The target is the TRAM domain of ribosomal protein uS12 methylthiotransferase RimO from Lachnoclostridium phytofermentans: ESMVGRKLKVMIEGKLVEDGIFIGRTYMDAPNIDGYIFVHTKDELMSGEFVEVTVTEAKEYDLIGTAE

The starting binder is an antibody Fv, with its heavy chain (HC) and light chain (LC) each numbered sequentially: VH: EVQLLESGGGLVQPGGSLRLSCAASGFSGLTIESSWVRQAPGKGLEWVSSIHLVGGNTYYADSVKGRFTISRDNSKNTLYLQMNSLRAEDTAVYYCAREYFSKDASGGTQQVWGQGTTVTVSS VL: QAVLTQPASLSASPGASASLTCTLRSGISVGSKYIYWYQQKPGSPPQYLLRYYSDSDKQQGSGVPSRFSGSKDASANAGILLISGLQSEDEADYYCMIEQNYGWVFGGGTKLTVL

A model of the two together, with the target as the first chain:
């Protein structure tokens, strides 16, 4: 099923080397398997923080989204 | 400018092995997926294998499972394909491809392909 | 039974438009997929053209002219590559691709002839 356009709760695990890109995990609305999501944002996010992410691109196992 | 360059192709006998390399240069983004795609002479494109950034998961087409191994060396920005137990039907031009983020906060993924390296499996 | 079906060939006149289709087999909805398109000229590697999911989620490949565009025909369960203002240099093979079951699946390709 398409995840694009969905809003997911994402726990931030860390900041990637590229500015404005974070990696997180989604537990909500995904099948019971933890999924990784790449998060674009202009905000500074902290590991362990939960944010709402709007999915902008989906692949078989990768999600990409933006946080407000 | 992002460029990918494959190497390691050649002529090999059935049952032989080759290791292909794909060196990347000019990258300023984050590679999230790297893939090998092949094209037999006069035929269409056939996906071979992919490796993903997160988790390091690898995936293979059924036709190559157990014989081919994809890997990467991030310190050298290089993708590899180890090909064992080669067969005549593996004869093809092998391309590497990368899916990557630009640094742009609003950007999606982009995709870049190499020039290809030729593998010929023949007696 | 092919996952993606493309017509083998298509001809169109310079200056006209060509509409290349990529039909997904039953059981896979075009609405849930990014449709990737590639151009390949003889003796050259494939070049990424664009991907299309929706009008608000699409991407043009670097350096690809805006006369190349993607869309979907939900009733036909197909992705579409539209090439407007056809030029002789557009004569090439065109492949569509989707991600399925952790891998990439290509269509068989369409040879576009510009006459």
């Amino acid at each position: 099923e398409s995840m694009v356009g969905r809003k997911l709760k994402v726990m931030i695990e860390g900041k990637l080397v590229e500015d404005g890109i974070f990696i997180g995990r989604t537990y909500m609305d995904a099948p019971n398997i933890d999924g990784y999501i790449f998060v674009h944002t202009k905000d500074e996010l902290m590991s362990g923080e939960f944010v709402e992410v709007t999915v902008t691109e989906a692949k078989e196992y990768d999600l990409i989204g933006t946080a407000e | 400018e992002v460029q990918l360059l494959e190497s390691g192709g050649g002529l090999v006998q059935p049952g032989g092995s080759l290791r292909l390399s794909c060196a990347a240069s000019g990258f300023s983004g984050l590679t999230i997926e790297s893939s090998w795609v092949r094209q037999a002479p006069g035929k269409g494109l056939e996906w071979v294998s992919s490796i993903h950034l997160v988790g390091g998961n690898t995936y293979y087409a059924d036709s190559v499972k157990g014989r081919f191994t994809i890997s990467r060396d991030n310190s050298k920005n290089t993708l590899y394909l180890q090909m064992n137990s080669l067969r005549a039907e593996d004869t093809a031009v092998y391309y590497c491809a990368r899916e990557y983020f630009s640094k742009d906060a609003s950007g999606g993924t982009q995709q870049v392909w190499g020039q290809g390296t030729t593998v010929t499996v023949s007696s | 039974q092919a996952v993606l079906t493309q017509p083998a060939s298509l001809s169109a006149s310079p200056g006209a438009s060509a509409s290349l289709t990529c039909t997904l087999r039953s059981g896979i909805s075009v609405g849930s997929k990014y449709i990737y398109w590639y151009q390949q000229k003889p003796g050259s590697p494939p070049q990424y053209l664009l991907r299309y999911y929706s009008d608000s989620d699409k991407q043009q490949g670097s350096g690809v002219p805006s006369r190349f565009s993607g869309s979907k025909d939900a009733s036909a369960n197909a992705g579409i590559l539209l090439i407007s203002g056809l030029q002789s240099e557009d004569e090439a093979d065109y492949y569509c691709m989707i991600e399925q079951n952790y891998g990439w699946v290509f269509g068989g390709g369409t040879k576009l002839t510009v006459l």

Every structure and binding outcome here comes from computation rather than experiment.

If the binder takes on A to H at HC position 105 and Y to W at LC position 34, its predicted engagement with the target is impaired. HC A105 makes a backbone hydrogen bond to target H40, and LC Y34 rests against target A58. Both replacements are larger, but the mutant has no reliable pose, and neither can be blamed alone. The start remains the best design so far.

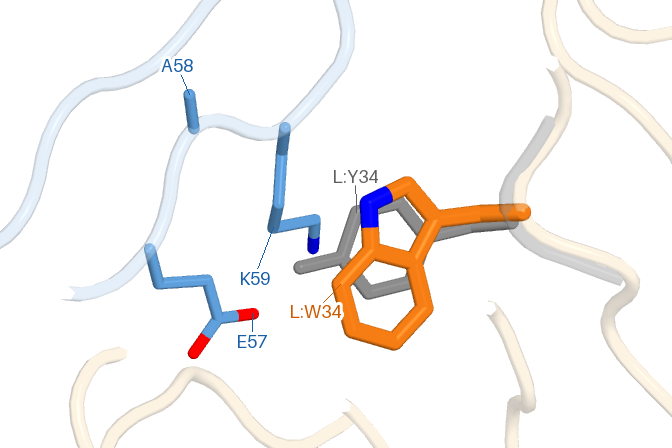
Y to W at LC position 34, with the old side chain (gray) overlaid on the new (orange) near target E57, A58 and K59 (blue). Only one of the repeated predictions is pictured each time, with dashes for its possible hydrogen bonds; the text goes by what most predictions agree on, which may be fewer bonds.

For this binder, E to S at LC position 99 is predicted to hinder binding. This CDR-L3 glutamate forms a salt bridge with target K59 and touches target E60. The mutant cannot be placed with confidence, but a short, neutral serine cannot keep an ion pair, which probably explains the loss.

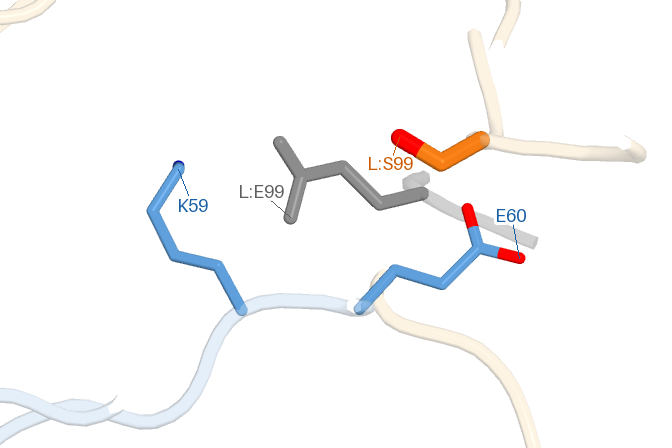
E to S at LC position 99, with target K59 and E60.

Modeling suggests that T to H at HC position 109, with Y to K at LC position 102, leaves binding about unchanged. HC T109 hydrogen-bonds to target E57, while LC Y102 lies against target Y61. The new geometry is too uncertain to show what replaces these contacts. Neither substitution is kept.

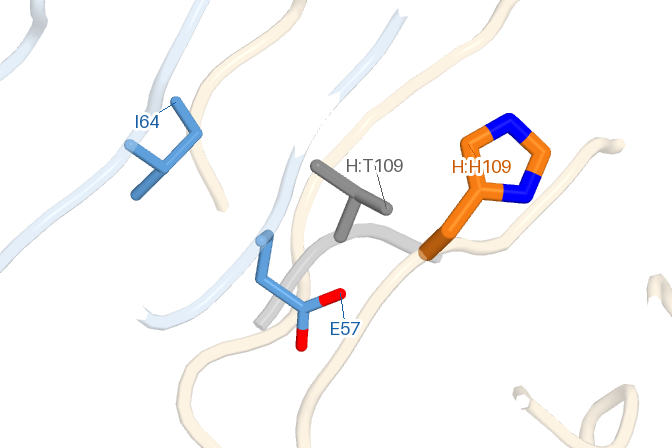
T to H at HC position 109, with target E57 and I64.

With S to D at LC position 32 and N to K at LC position 101 introduced, computed affinity holds steady. Neither original residue has a stable target contact. LC D32 only grazes target E60, and LC K101 hydrogen-bonds to target Y61 through backbone, which requires no lysine. Meanwhile HC V54 loses contact with target I23. The pair is set aside.

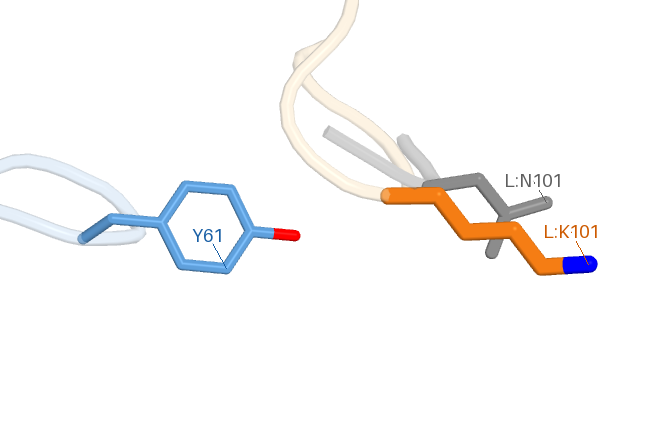
N to K at LC position 101, overlaid beside target Y61.

The mutant with A to N at HC position 105 is expected to bind much as the best design so far does. The backbone hydrogen bond to target H40 disappears, and the asparagine finds no lasting partner. That bond therefore seems to contribute little. Alanine stays.

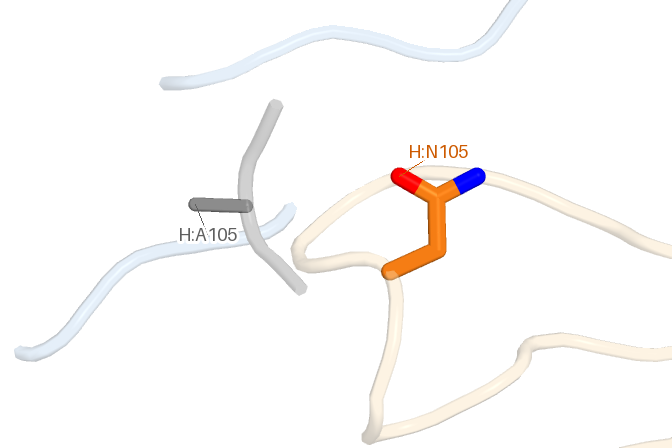
A to N at HC position 105, overlaid, with no target residue near enough to draw.

If the binder takes on K to Y at HC position 103, its modeled engagement is preserved. In CDR-H3, the lysine leans on target E18, whereas the tyrosine meets target I21. An aromatic ring suits that nonpolar neighbor, but the exchange appears to be an even one and is not carried forward.

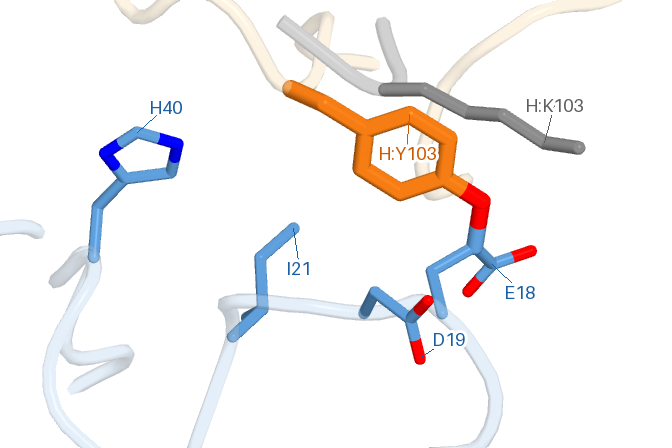
K to Y at HC position 103, with target E18, D19, I21 and H40.

Combining H to V at HC position 52 with D to R at LC position 57 is predicted to hinder binding. Beforehand, HC H52 just brushes target D62, and LC D57 just brushes target V4. One substitution removes a polar group and the other reverses a charge. Without a trustworthy pose, these faint contacts do not explain the result.

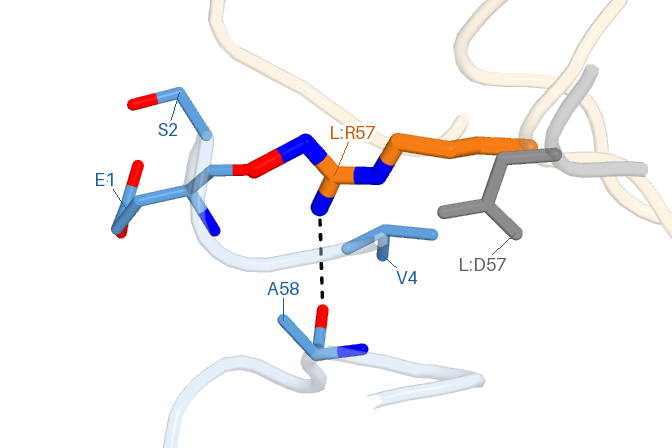
D to R at LC position 57, overlaid near target E1, S2, V4 and A58.

The modeled complex suggests that A to P at HC position 105, with T to I at HC position 109, tightens binding. Proline trades the backbone hydrogen bond to target H40 for packing against it, and may stiffen CDR-H3. Threonine engaged only target E57. Isoleucine still touches E57, hydrogen-bonds to it through backbone, and also reaches target K59 and I64, plausibly burying more nonpolar surface. LC E99 gains contact with target Y61 too. The credit cannot be divided, and both substitutions enter the best design so far.

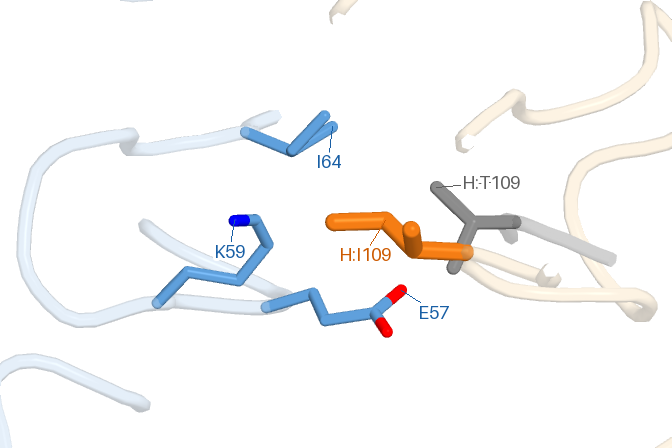
T to I at HC position 109, with target E57, K59 and I64.

With F to L at HC position 101 introduced, predicted affinity rises. In the current design, phenylalanine sits among target I21, F38 and I64. Leucine keeps both isoleucines and touches H40 in place of F38, while HC K103 gains contact with target V17. The smaller, branched side chain may settle more easily onto this largely hydrophobic face of the target's strands. It is kept.

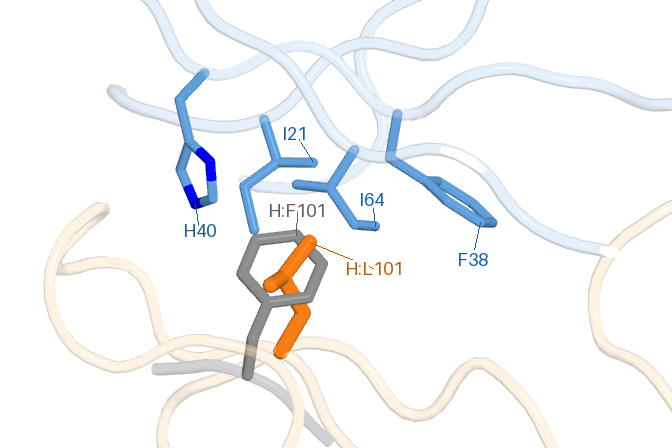
F to L at HC position 101, with target I21, F38, H40 and I64.

The mutant with D to K at LC position 57 is expected to bind far less avidly than the best design so far. By now this CDR-L2 aspartate hydrogen-bonds to target S2 and fits against S2 and V4. Lysine is longer, positive and unable to accept a hydrogen bond, and it yields no dependable pose. Together with the earlier arginine mutant, this suggests that long cations suit the site poorly.

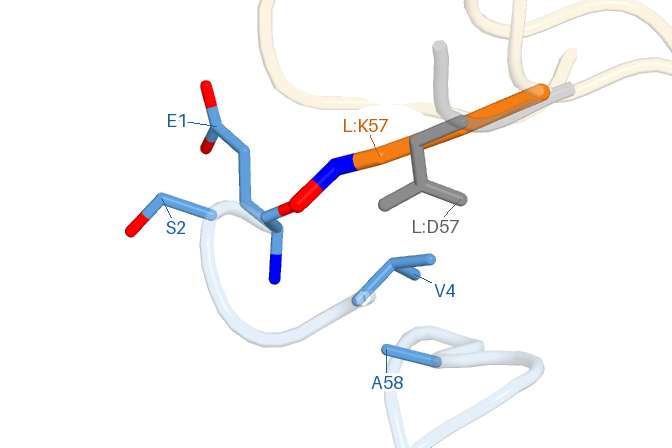
D to K at LC position 57, with target E1, S2, V4 and A58.

If the binder takes on G to V at HC position 108 and Y to H at LC position 34, its predicted engagement is impaired. Valine makes fuller contact with target E57 than glycine does. However, LC Y34 now covers target A58, K59 and E60, whereas histidine only touches K59 and hydrogen-bonds to the A58 backbone. The salt bridge from HC E33 to target K59 goes, as does the packing of LC D57 against target S2. Gains elsewhere, including a hydrogen bond from LC Y36 to target K59, apparently do not compensate.

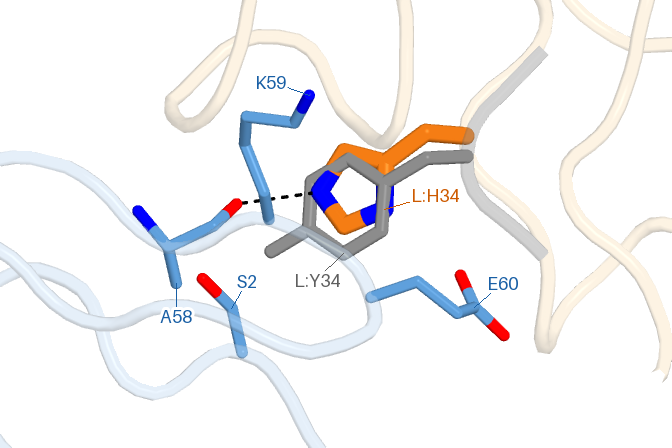
Y to H at LC position 34, with target S2, A58, K59 and E60.

For this binder, D to H at HC position 104 with P to Q at HC position 105 is computed to hinder binding. The aspartate skims target H40 and the proline rests on it, but neither replacement holds a target contact. HC L101 also loses target I21, and LC Y34 loses target E60. Removing proline may relax the loop, although the pair does not isolate that effect.

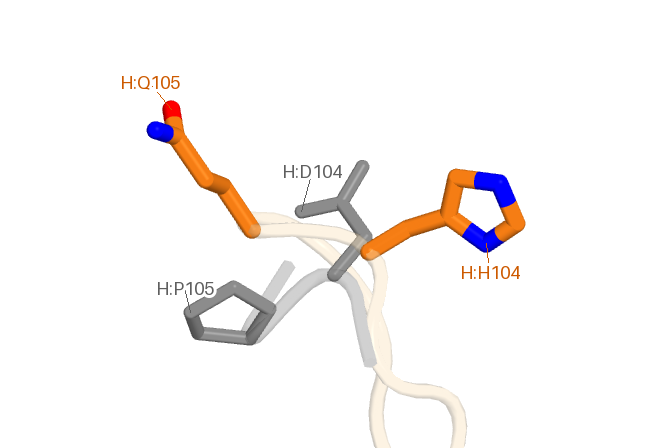
D to H at HC position 104 and P to Q at HC position 105, overlaid, with no target residue within drawing range.

The modeled complex suggests that Y to D at LC position 34 loosens binding. The ring's broad contact with target A58, K59 and E60 gives way to a hydrogen bond to the E60 backbone. HC E33 again loses its bridge to target K59, and HC E99 comes near the like-charged target D62. Since the tryptophan and histidine mutants also fared worse, albeit with accompanying substitutions, tyrosine's particular size and shape probably matter here.

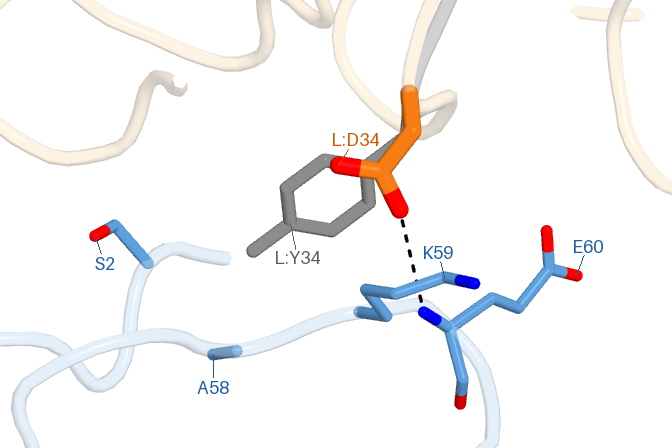
Y to D at LC position 34, with target S2, A58, K59 and E60.

With R to Q at LC position 51 and E to K at LC position 99 introduced, predicted affinity falls sharply. The framework arginine pairs with target E57, and the glutamate with target K59. No convincing pose emerges, but the likely cost is the loss of both salt bridges, perhaps with repulsion between the new lysine and target K59.

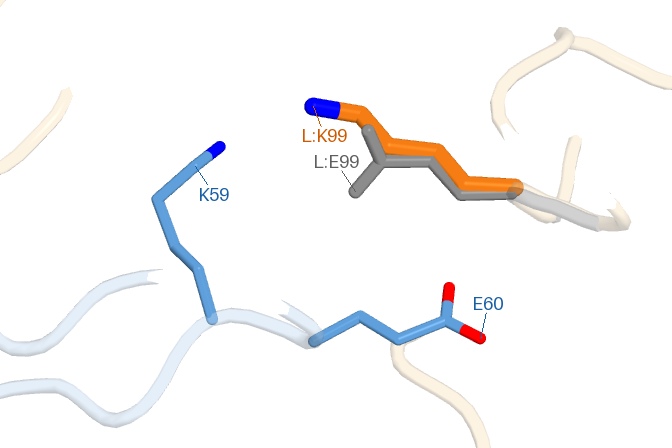
E to K at LC position 99, overlaid near target K59 and E60.

The mutant with H to R at HC position 52 is expected to bind more avidly than the best design so far. This CDR-H2 histidine has no persistent contact, whereas arginine has the reach and charge to form a salt bridge with target D62. HC E33 no longer sits close to that acid, though LC E99 now does. LC Y36 gains a hydrogen bond to target K59, and LC Y102 exchanges a backbone bond to target Y61 for a hydrogen bond to target D34. The bridge from HC E33 to target K59 is lost here too, so it seems dispensable. The arginine is kept.

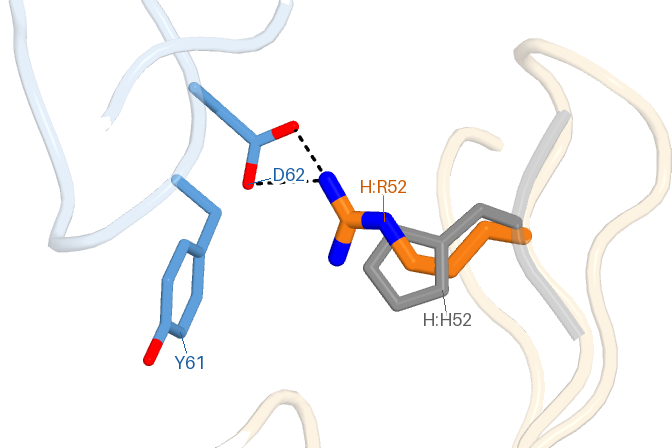
H to R at HC position 52, with target Y61 and D62.

If the binder takes on S to N at HC position 28 and G to H at LC position 103, its predicted engagement is preserved. Neither position holds onto the target before or after. LC E99 is no longer close to target D62, but this brings no evident benefit, and the pair is not retained.

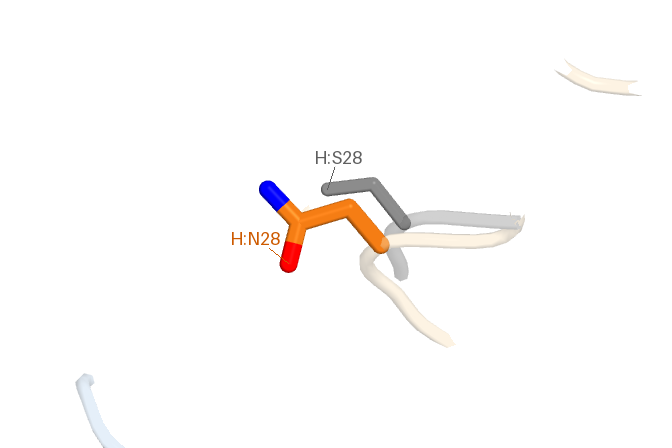
S to N at HC position 28, with no target residue close enough to show.

The best design overall carries H to R at position 52, F to L at position 101, A to P at position 105 and T to I at position 109, all in HC. It is predicted to bind far better than the start, with moderate confidence in the modeled interface.

Its sequence is: VH: EVQLLESGGGLVQPGGSLRLSCAASGFSGLTIESSWVRQAPGKGLEWVSSIRLVGGNTYYADSVKGRFTISRDNSKNTLYLQMNSLRAEDTAVYYCAREYLSKDPSGGIQQVWGQGTTVTVSS VL: QAVLTQPASLSASPGASASLTCTLRSGISVGSKYIYWYQQKPGSPPQYLLRYYSDSDKQQGSGVPSRFSGSKDASANAGILLISGLQSEDEADYYCMIEQNYGWVFGGGTKLTVL

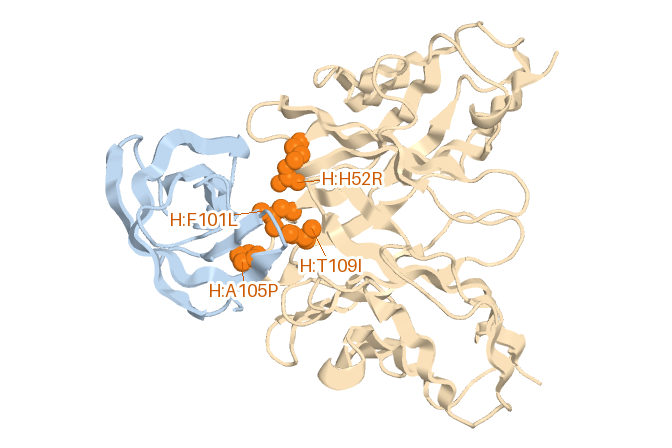
The whole final complex, with the target pale blue, the binder pale orange and the side chains that differ from the start as orange spheres.

The predictions favor a binder that covers the target's strand surface at I21, F38, H40 and I64 with nonpolar side chains. Leucine is preferred to phenylalanine at HC 101, and HC P105 and I109 are favored as a pair. HC L30, I32, L53 and V54 surround target F38, though they are untested by substitution.

Beside that patch, the predictions favor complementary charges: arginine at HC 52 for target D62, glutamate at LC 99 for target K59, and probably arginine at LC 51 for target E57. They also favor tyrosine at LC 34 across target A58 to E60, and aspartate at LC 57 beside target S2. The changes to avoid are long cations at LC 57, neutralizing or reversing the charge at LC 99, and giving up the packing of LC Y34 for a hydrogen bond.